Engineer: The target is a Fis family transcriptional regulator from Catenovulum, possibly a single domain of it, and the binder is a 64-residue minibinder.
Target: MNKKQIKKTEKQIIEQLTKVCHLALAQIEGFVWLTHKVNYDQLQSSLIVICVFDTQASASQAQLKQQQITLKDWIVEHLKTVNICLNKPDKQIKLDNEQACEKQHQGNWHARISQL
Starting binder: MSEVSFFLEEEEDYIAASLRPAGDERLAIVMIFAYKDEEQKEKYTRKAIRFIRDFFEEYEEEEQ

Predicted starting complex, target first:
Amino acid sequence: MNKKQIKKTEKQIIEQLTKVCHLALAQIEGFVWLTHKVNYDQLQSSLIVICVFDTQASASQAQLKQQQITLKDWIVEHLKTVNICLNKPDKQIKLDNEQACEKQHQGNWHARISQL
Amino acid sequence: MSEVSFFLEEEEDYIAASLRPAGDERLAIVMIFAYKDEEQKEKYTRKAIRFIRDFFEEYEEEEQ
């Protein structure tokens, strides 16, 4: 992709994932924010979205309530509106939490995200 | 030495912090913080700044 296409696509992803972030804050207990990592040379296979919860307990409860499926569906549907179809959504959309990052990376989210 | 870049976008109901490791526009890490009030906005602004700071500290270590 050229620089102009990358900037347009980045704006589209941020806008769509921001809508998902608002939905999650309204409906999923313990959800606090999300992040994504991408290589625009391999967009549909490299895009990883991480949904962050405040605690390990709330993240575990979300999985017990199958809310990771709800988050996956919202992300897939919103990205589809801008012609982004993830190759393996079940592996490209992950849950995480602030307590795990604090324990394992001293709160350094850049280090934690870069390992993926 | 590759340049690194970051972008902090603040809108009425969210903050996005974007990093381009190695100054390459093909690679990005983006955090998105939605908020409802000024208290959440201040909390997430500090978190975005820390995220960017942590990146630059690690980047400088790798360049040495």
């Amino acid at each position: 992709m050229n620089k102009k296409q990358i900037k347009k696509t980045e704006k589209q992803i941020i806008e769509q994932l921001t809508k998902v972030c608002h939905l999650a804050l309204a409906q999923i207990e313990g959800f606090v924010w999300l992040t994504h990592k991408v290589n625009y040379d391999q967009l549909q296979s490299s895009l990883i979205v991480i949904c962050v919860f405040d605690t390990q307990a709330s993240a575990s409860q979300a999985q017990l309530k199958q809310q990771q499926i709800t988050l996956k569906d919202w992300i897939v549907e919103h990205l589809k509106t801008v012609n982004i179809c993830l190759n393996k959504p079940d592996k490209q959309i992950k849950l995480d939490n602030e307590q795990a990052c604090e324990k394992q990376h001293q709160g350094n989210w850049h280090a934690r995200i870069s390992q993926l | 030495m590759s340049e690194v870049s970051f972008f902090l976008e603040e809108e009425e109901d969210y903050i996005a912090a974007s990093l381009r490791p190695a100054g390459d526009e093909r690679l990005a890490i983006v955090m998105i913080f939605a908020y409802k009030d000024e208290e959440q906005k201040e909390k997430y602004t500090r978190k975005a700044i820390r995220f960017i700071r942590d990146f630059f500290e690690e980047y400088e270590e790798e360049e040495q």
How does the starting design sit?

Analyst: In the model, its third strand pairs with a target strand: the backbones of binder A28, V30 and I32 bond with those of target V38, H36 and L34. Binder I29 packs on target I113, and binder M31 and F33 on target W33. On the second strand, binder R20 forms a salt bridge with target E10. On the helix, binder F51 packs on target W109 and H110, while K47 pairs with target E98. All of this is computed, not measured: the structures are predicted, and each outcome reflects how a structure prediction model scores that variant's interface.

Engineer: The first step tries R20K, V30L and F51V together. What happens?

Analyst: The set is inferior by the score, so the starting design stands. K20 keeps the salt bridge with target E10, and L30 keeps every contact V30 has. V51, though, only brushes target W109 and loses H110. Valine is probably too small to fill phenylalanine's place, though the three swaps aren't separated.

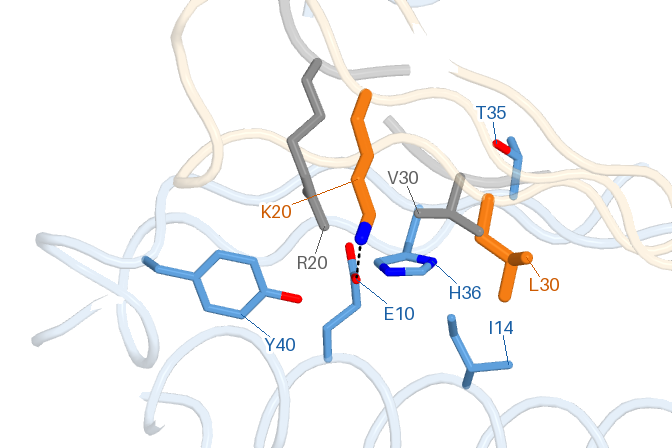
R20K and V30L, with the old side chains in gray, the new ones in orange and target E10, I14, T35, H36 and Y40 in blue. Here and below, any dashes link polar atoms that lie close in one sampled model; a bond that most other predictions lack is treated as absent in the text.

Engineer: Next come R20E on strand 2, A28I on strand 3 and F55L on the helix.

Analyst: This step is expected to reduce affinity, and nothing carries forward. L55 still packs on target H110, and I28 adds packing on target E10 and Y40. E20 gives up target E10 for a salt bridge with target K7, and binder S18 loses its hydrogen bond to E10. A likely factor is that E20 now has the same charge as E10.

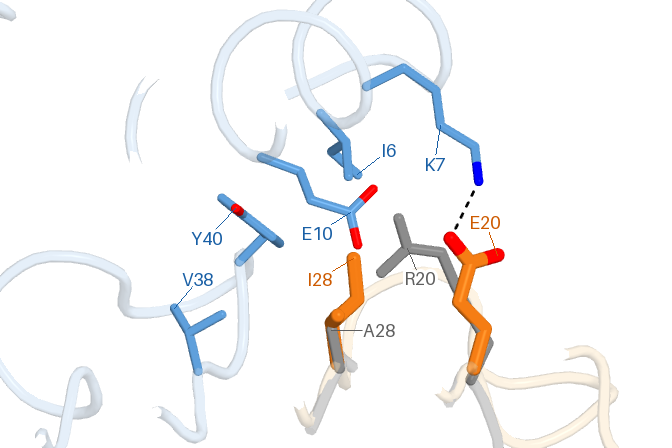
R20E and A28I, shown with target I6, K7, E10, V38 and Y40.

Engineer: What about R26G alone, in the loop before strand 3?

Analyst: R26G is superior by the score and becomes part of the best design so far. That is surprising from the contacts: R26 has a salt bridge with target D41, and glycine gives it up, keeping only the backbone bond with target Y40. Nearby, binder L27 shifts from target N39 to K37, and F7 gains packing on target E10. None of this clearly explains the gain.

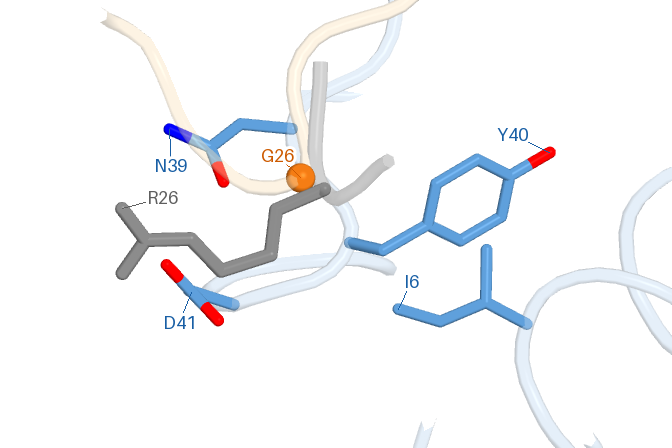
R26G, shown with target I6, N39, Y40 and D41.

Engineer: Then D13Q, L19D and F33I go in together.

Analyst: Predicted affinity drops sharply, and all three are dropped. Q13 keeps only a backbone hydrogen bond to target H22, where D13 also packs. D19 gains a hydrogen bond to target H110, and I33 still packs on target W33. Elsewhere, binder E25 ends up close to target D41, and that like charge may add some repulsion. The step can't say which swap costs most.

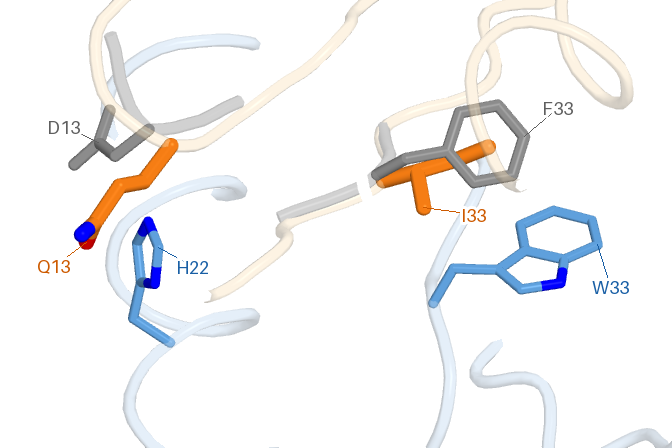
D13Q and F33I, shown with target H22 and W33.

Engineer: D13S, R20L and A34I are next. A34 sits in the loop after strand 3, against target C21 and H22.

Analyst: Far inferior by the score, so the best design so far is unchanged. The model no longer places the binder with confidence, so the new contacts can't be read. One plausible cost is that leucine has no charge to pair with target E10, but the three swaps are tangled together.

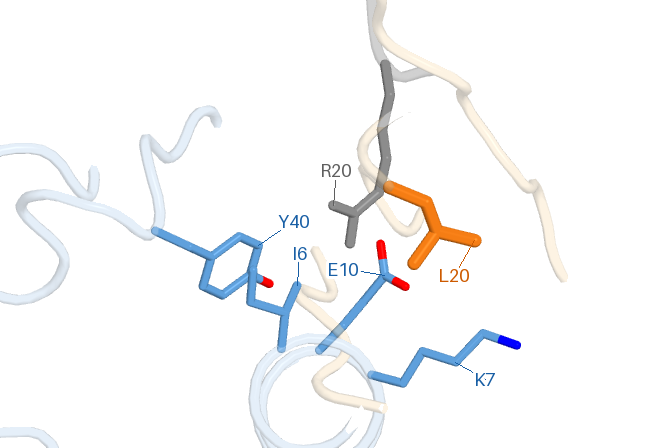
R20L, laid onto the earlier design's pose, with target I6, K7, E10 and Y40.

Engineer: And V30T by itself, mid-strand?

Analyst: It makes practically no difference to the score, and valine stays. T30 keeps packing on target I14 and H36, along with the backbone bonds to T35 and H36. Threonine is close to valine in size, which probably explains the tie. Small gains and losses around target I14, C21 and E10 seem to balance out.

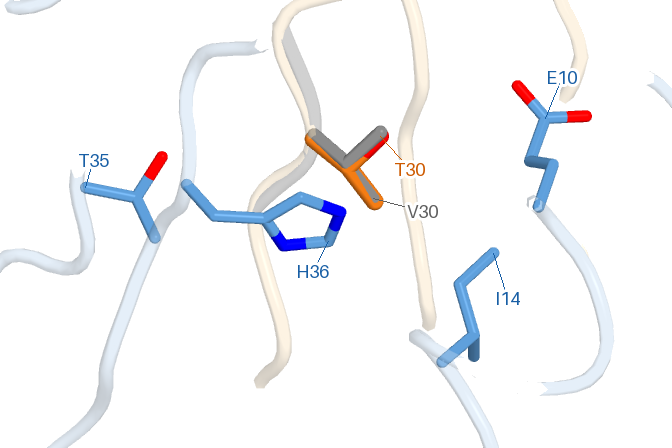
V30T, shown with target E10, I14, T35 and H36.

Engineer: Now F33L, at the end of strand 3, with Y35P in the loop just beyond.

Analyst: The pair is expected to enhance affinity, and both swaps carry forward. L33 still packs on target W33, while position 35 has no steady target contact before or after. Binder D13 loses its contacts with target H22, but L19 gains packing on target H110, and that nonpolar side chain may help. The credit belongs to the pair.

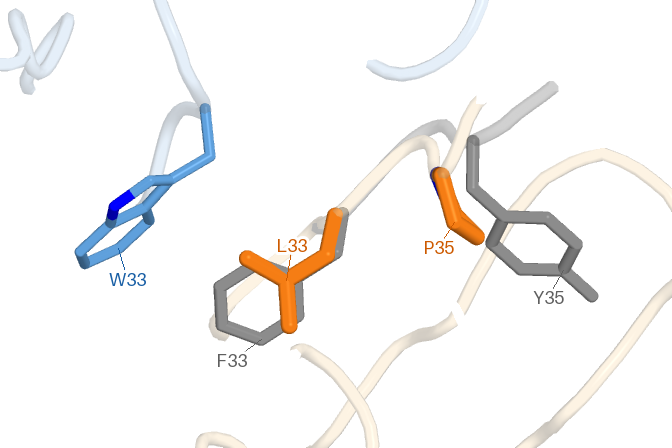
F33L and Y35P, shown with target W33.

Engineer: V30T returns, this time with D54E on the helix.

Analyst: Again the score hardly moves, and neither swap is kept. T30 repeats valine's contacts, and E54 packs on target N108 just as D54 does. Both swaps are mild: one keeps the size similar, the other keeps the charge.

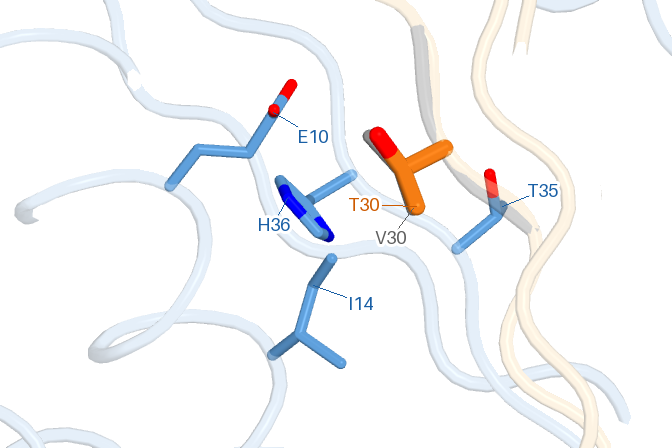
V30T, shown with target E10, I14, T35 and H36.

Engineer: Next, three strand swaps: Y14H, R20Y and L27R.

Analyst: Together they are superior by the score, and all three join the best design so far. H14 still packs on target T18. Y20 trades the salt bridge with target E10 for a hydrogen bond plus packing. R27 leaves target K37 for N39, perhaps because arginine and lysine are both positive. Binder F7 loses its contacts with target E10 and I14, so the gain isn't simply a matter of more contacts, and no single swap can claim it.

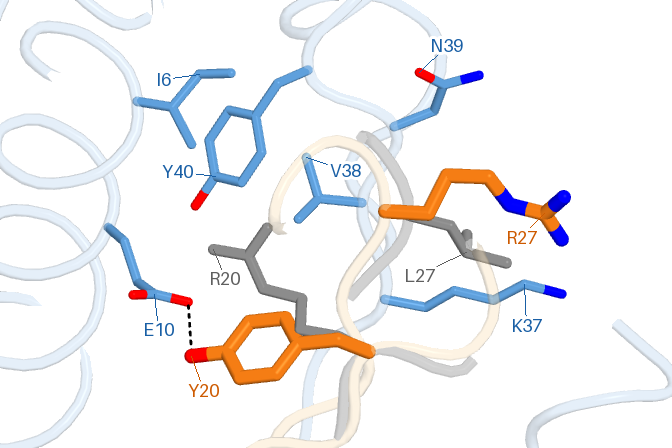
R20Y and L27R, shown with target I6, E10, K37, V38, N39 and Y40.

Engineer: What does I29R do, alone on strand 3?

Analyst: It is expected to reduce affinity severely, so isoleucine stays. I29 packs on target I113. R29 instead packs on target H110 and hydrogen-bonds to S114, while binder L19 loses H110 and M31 loses W109. The likely reason is that a charged side chain replaces a nonpolar one beside isoleucine, and the new bond doesn't make up for it.

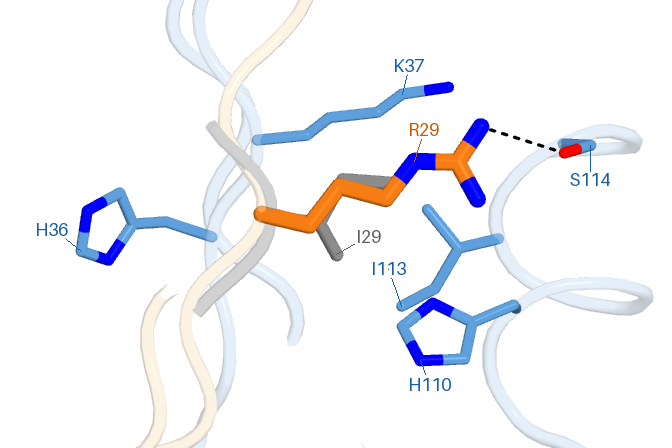
I29R, shown with target H36, K37, H110, I113 and S114.

Engineer: V30T and D54E come back with L33Y added.

Analyst: This version is inferior by the score, and all three are left out. T30 and E54 hold their usual contacts, and Y33 still packs on target W33, but binder K47 loses its packing there. V30T and D54E were neutral together on an earlier design, so suspicion falls on L33Y. Tyrosine's extra bulk may be crowding K47.

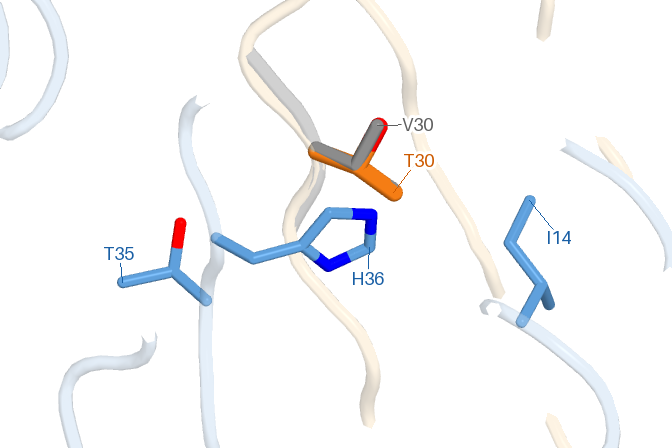
V30T, shown with target I14, T35 and H36.

Engineer: A28P and M31H both fall on strand 3.

Analyst: By the score they are far inferior, and neither is kept. The model can't settle on a pose. Before the swaps, A28 shares a backbone bond with target V38, and M31 packs on target W33 and W109. Proline is generally a poor fit in a paired strand, so A28P is a reasonable suspect, but M31H isn't cleared.

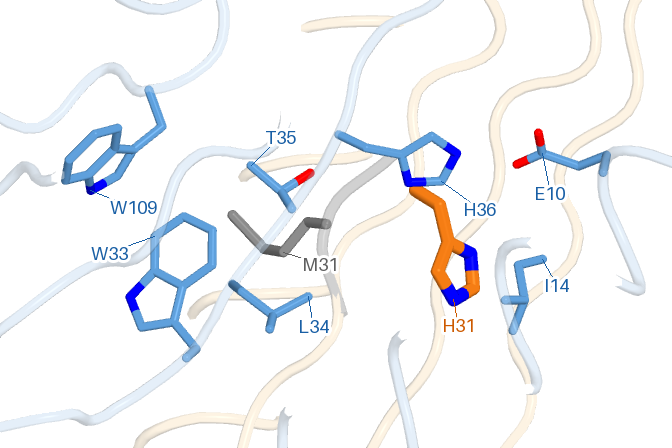
M31H, shown with target E10, I14, W33, L34, T35, H36 and W109.

Engineer: And D54E with nothing else changed?

Analyst: The score stays about level, so aspartate remains. E54 packs on target N108 as before. Binder M31 loses its packing on target W109, yet the prediction barely reacts. Glutamate has the same charge and is only slightly longer, which fits.

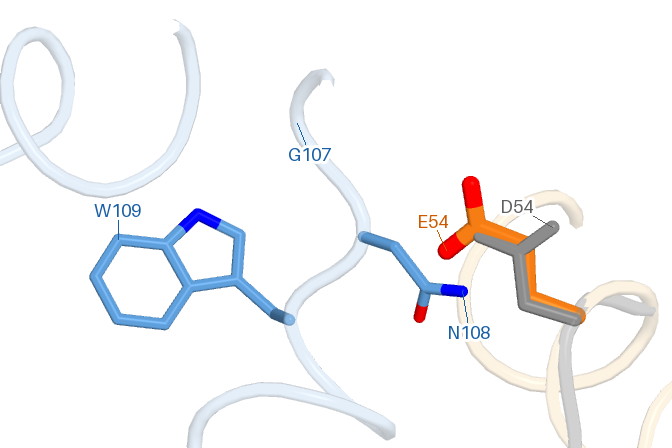
D54E, shown with target G107, N108 and W109.

Engineer: L33Y and D54E again, now with A34P in the loop.

Analyst: The predicted loss is large, and the best design so far holds. Confidence in the pose collapses, so there are no new contacts to compare. D54E is neutral alone, which leaves L33Y, A34P or the two combined. Position 34 only grazes target C21, H22 and L25, so lost contact there explains little.

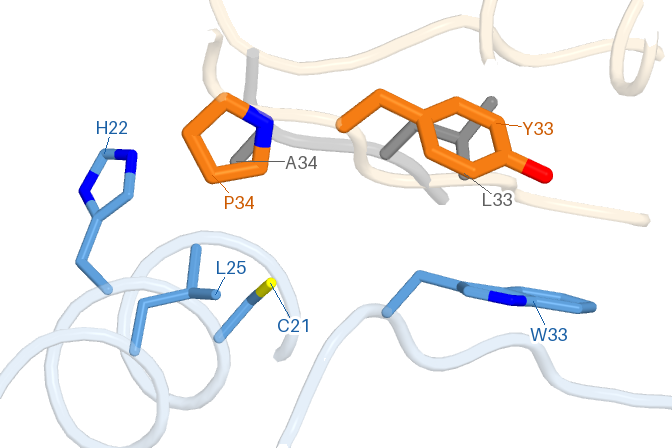
L33Y and A34P, shown with target C21, H22, L25 and W33.

Engineer: Then D13S with K47E.

Analyst: This pair is expected to reduce affinity, and it goes no further. S13 keeps the backbone hydrogen bond to target H22. E47 loses both the packing on target W33 and the salt bridge with E98. Glutamate would face a like charge there, so K47E is the likelier culprit, though it isn't tested alone.

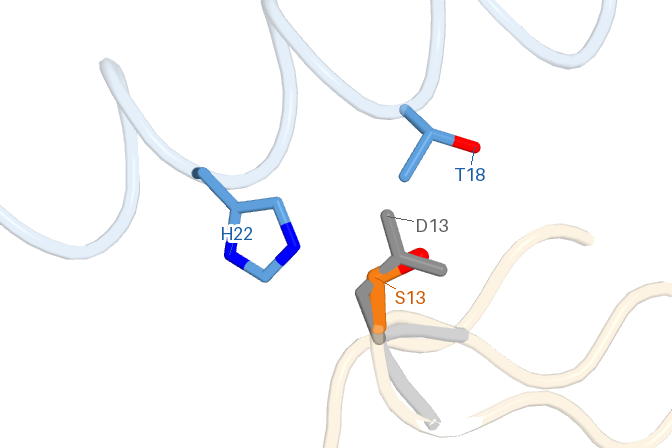
D13S, shown with target T18 and H22.

Engineer: What about E25D with D54H?

Analyst: They leave the score about where it was, and neither is adopted. Position 25 only skims the target either way. H54 keeps its packing on target N108 and adds a hydrogen bond, but binder R50 loses its bond to the Q106 backbone and its packing on G107. These changes may cancel out.

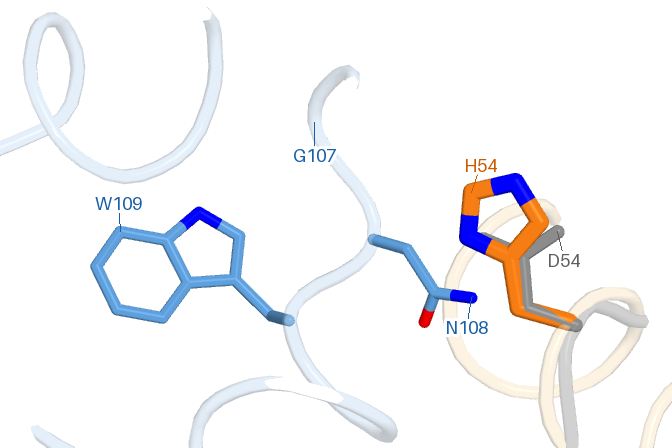
D54H, shown with target G107, N108 and W109.

Engineer: So which design is the overall best?

Analyst: The one from the Y14H + R20Y + L27R step, which also carries R26G and F33L + Y35P. It is far superior to the start by the score.
Final binder: MSEVSFFLEEEEDHIAASLYPAGDEGRAIVMILAPKDEEQKEKYTRKAIRFIRDFFEEYEEEEQ

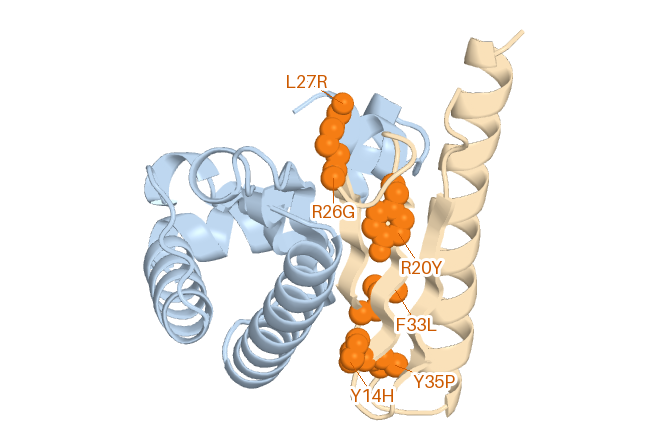
The whole final complex, with the target in pale blue, the binder in pale orange and the side chains that differ from the start as orange spheres.

Engineer: What does this target want from a binder?

Analyst: The predictions favor a strand that pairs with target residues 34 to 38, backed by a helix against W109 and H110. The clearest lesson is binder position 29: keep it nonpolar beside target I113, since arginine alone is heavily penalized. Position 30 accepts valine or threonine, and its backbone bonds persist in both.

Glycine at 26 is the only gain seen from a single swap, so a charge facing target D41 isn't needed. At 33, leucine against target W33 is favored, though it arrives with Y35P; tyrosine looks doubtful. At 20, a side chain that can bond with target E10 seems useful: tyrosine appears in a winning set, while glutamate and leucine appear only in losing ones.

On the helix, the predictions lean toward a positive charge at 47 for target E98 and a large aromatic at 51, though both rest on combined swaps. Position 54 is forgiving. Be wary of proline at 28 or 34, where both sets containing it lose the pose.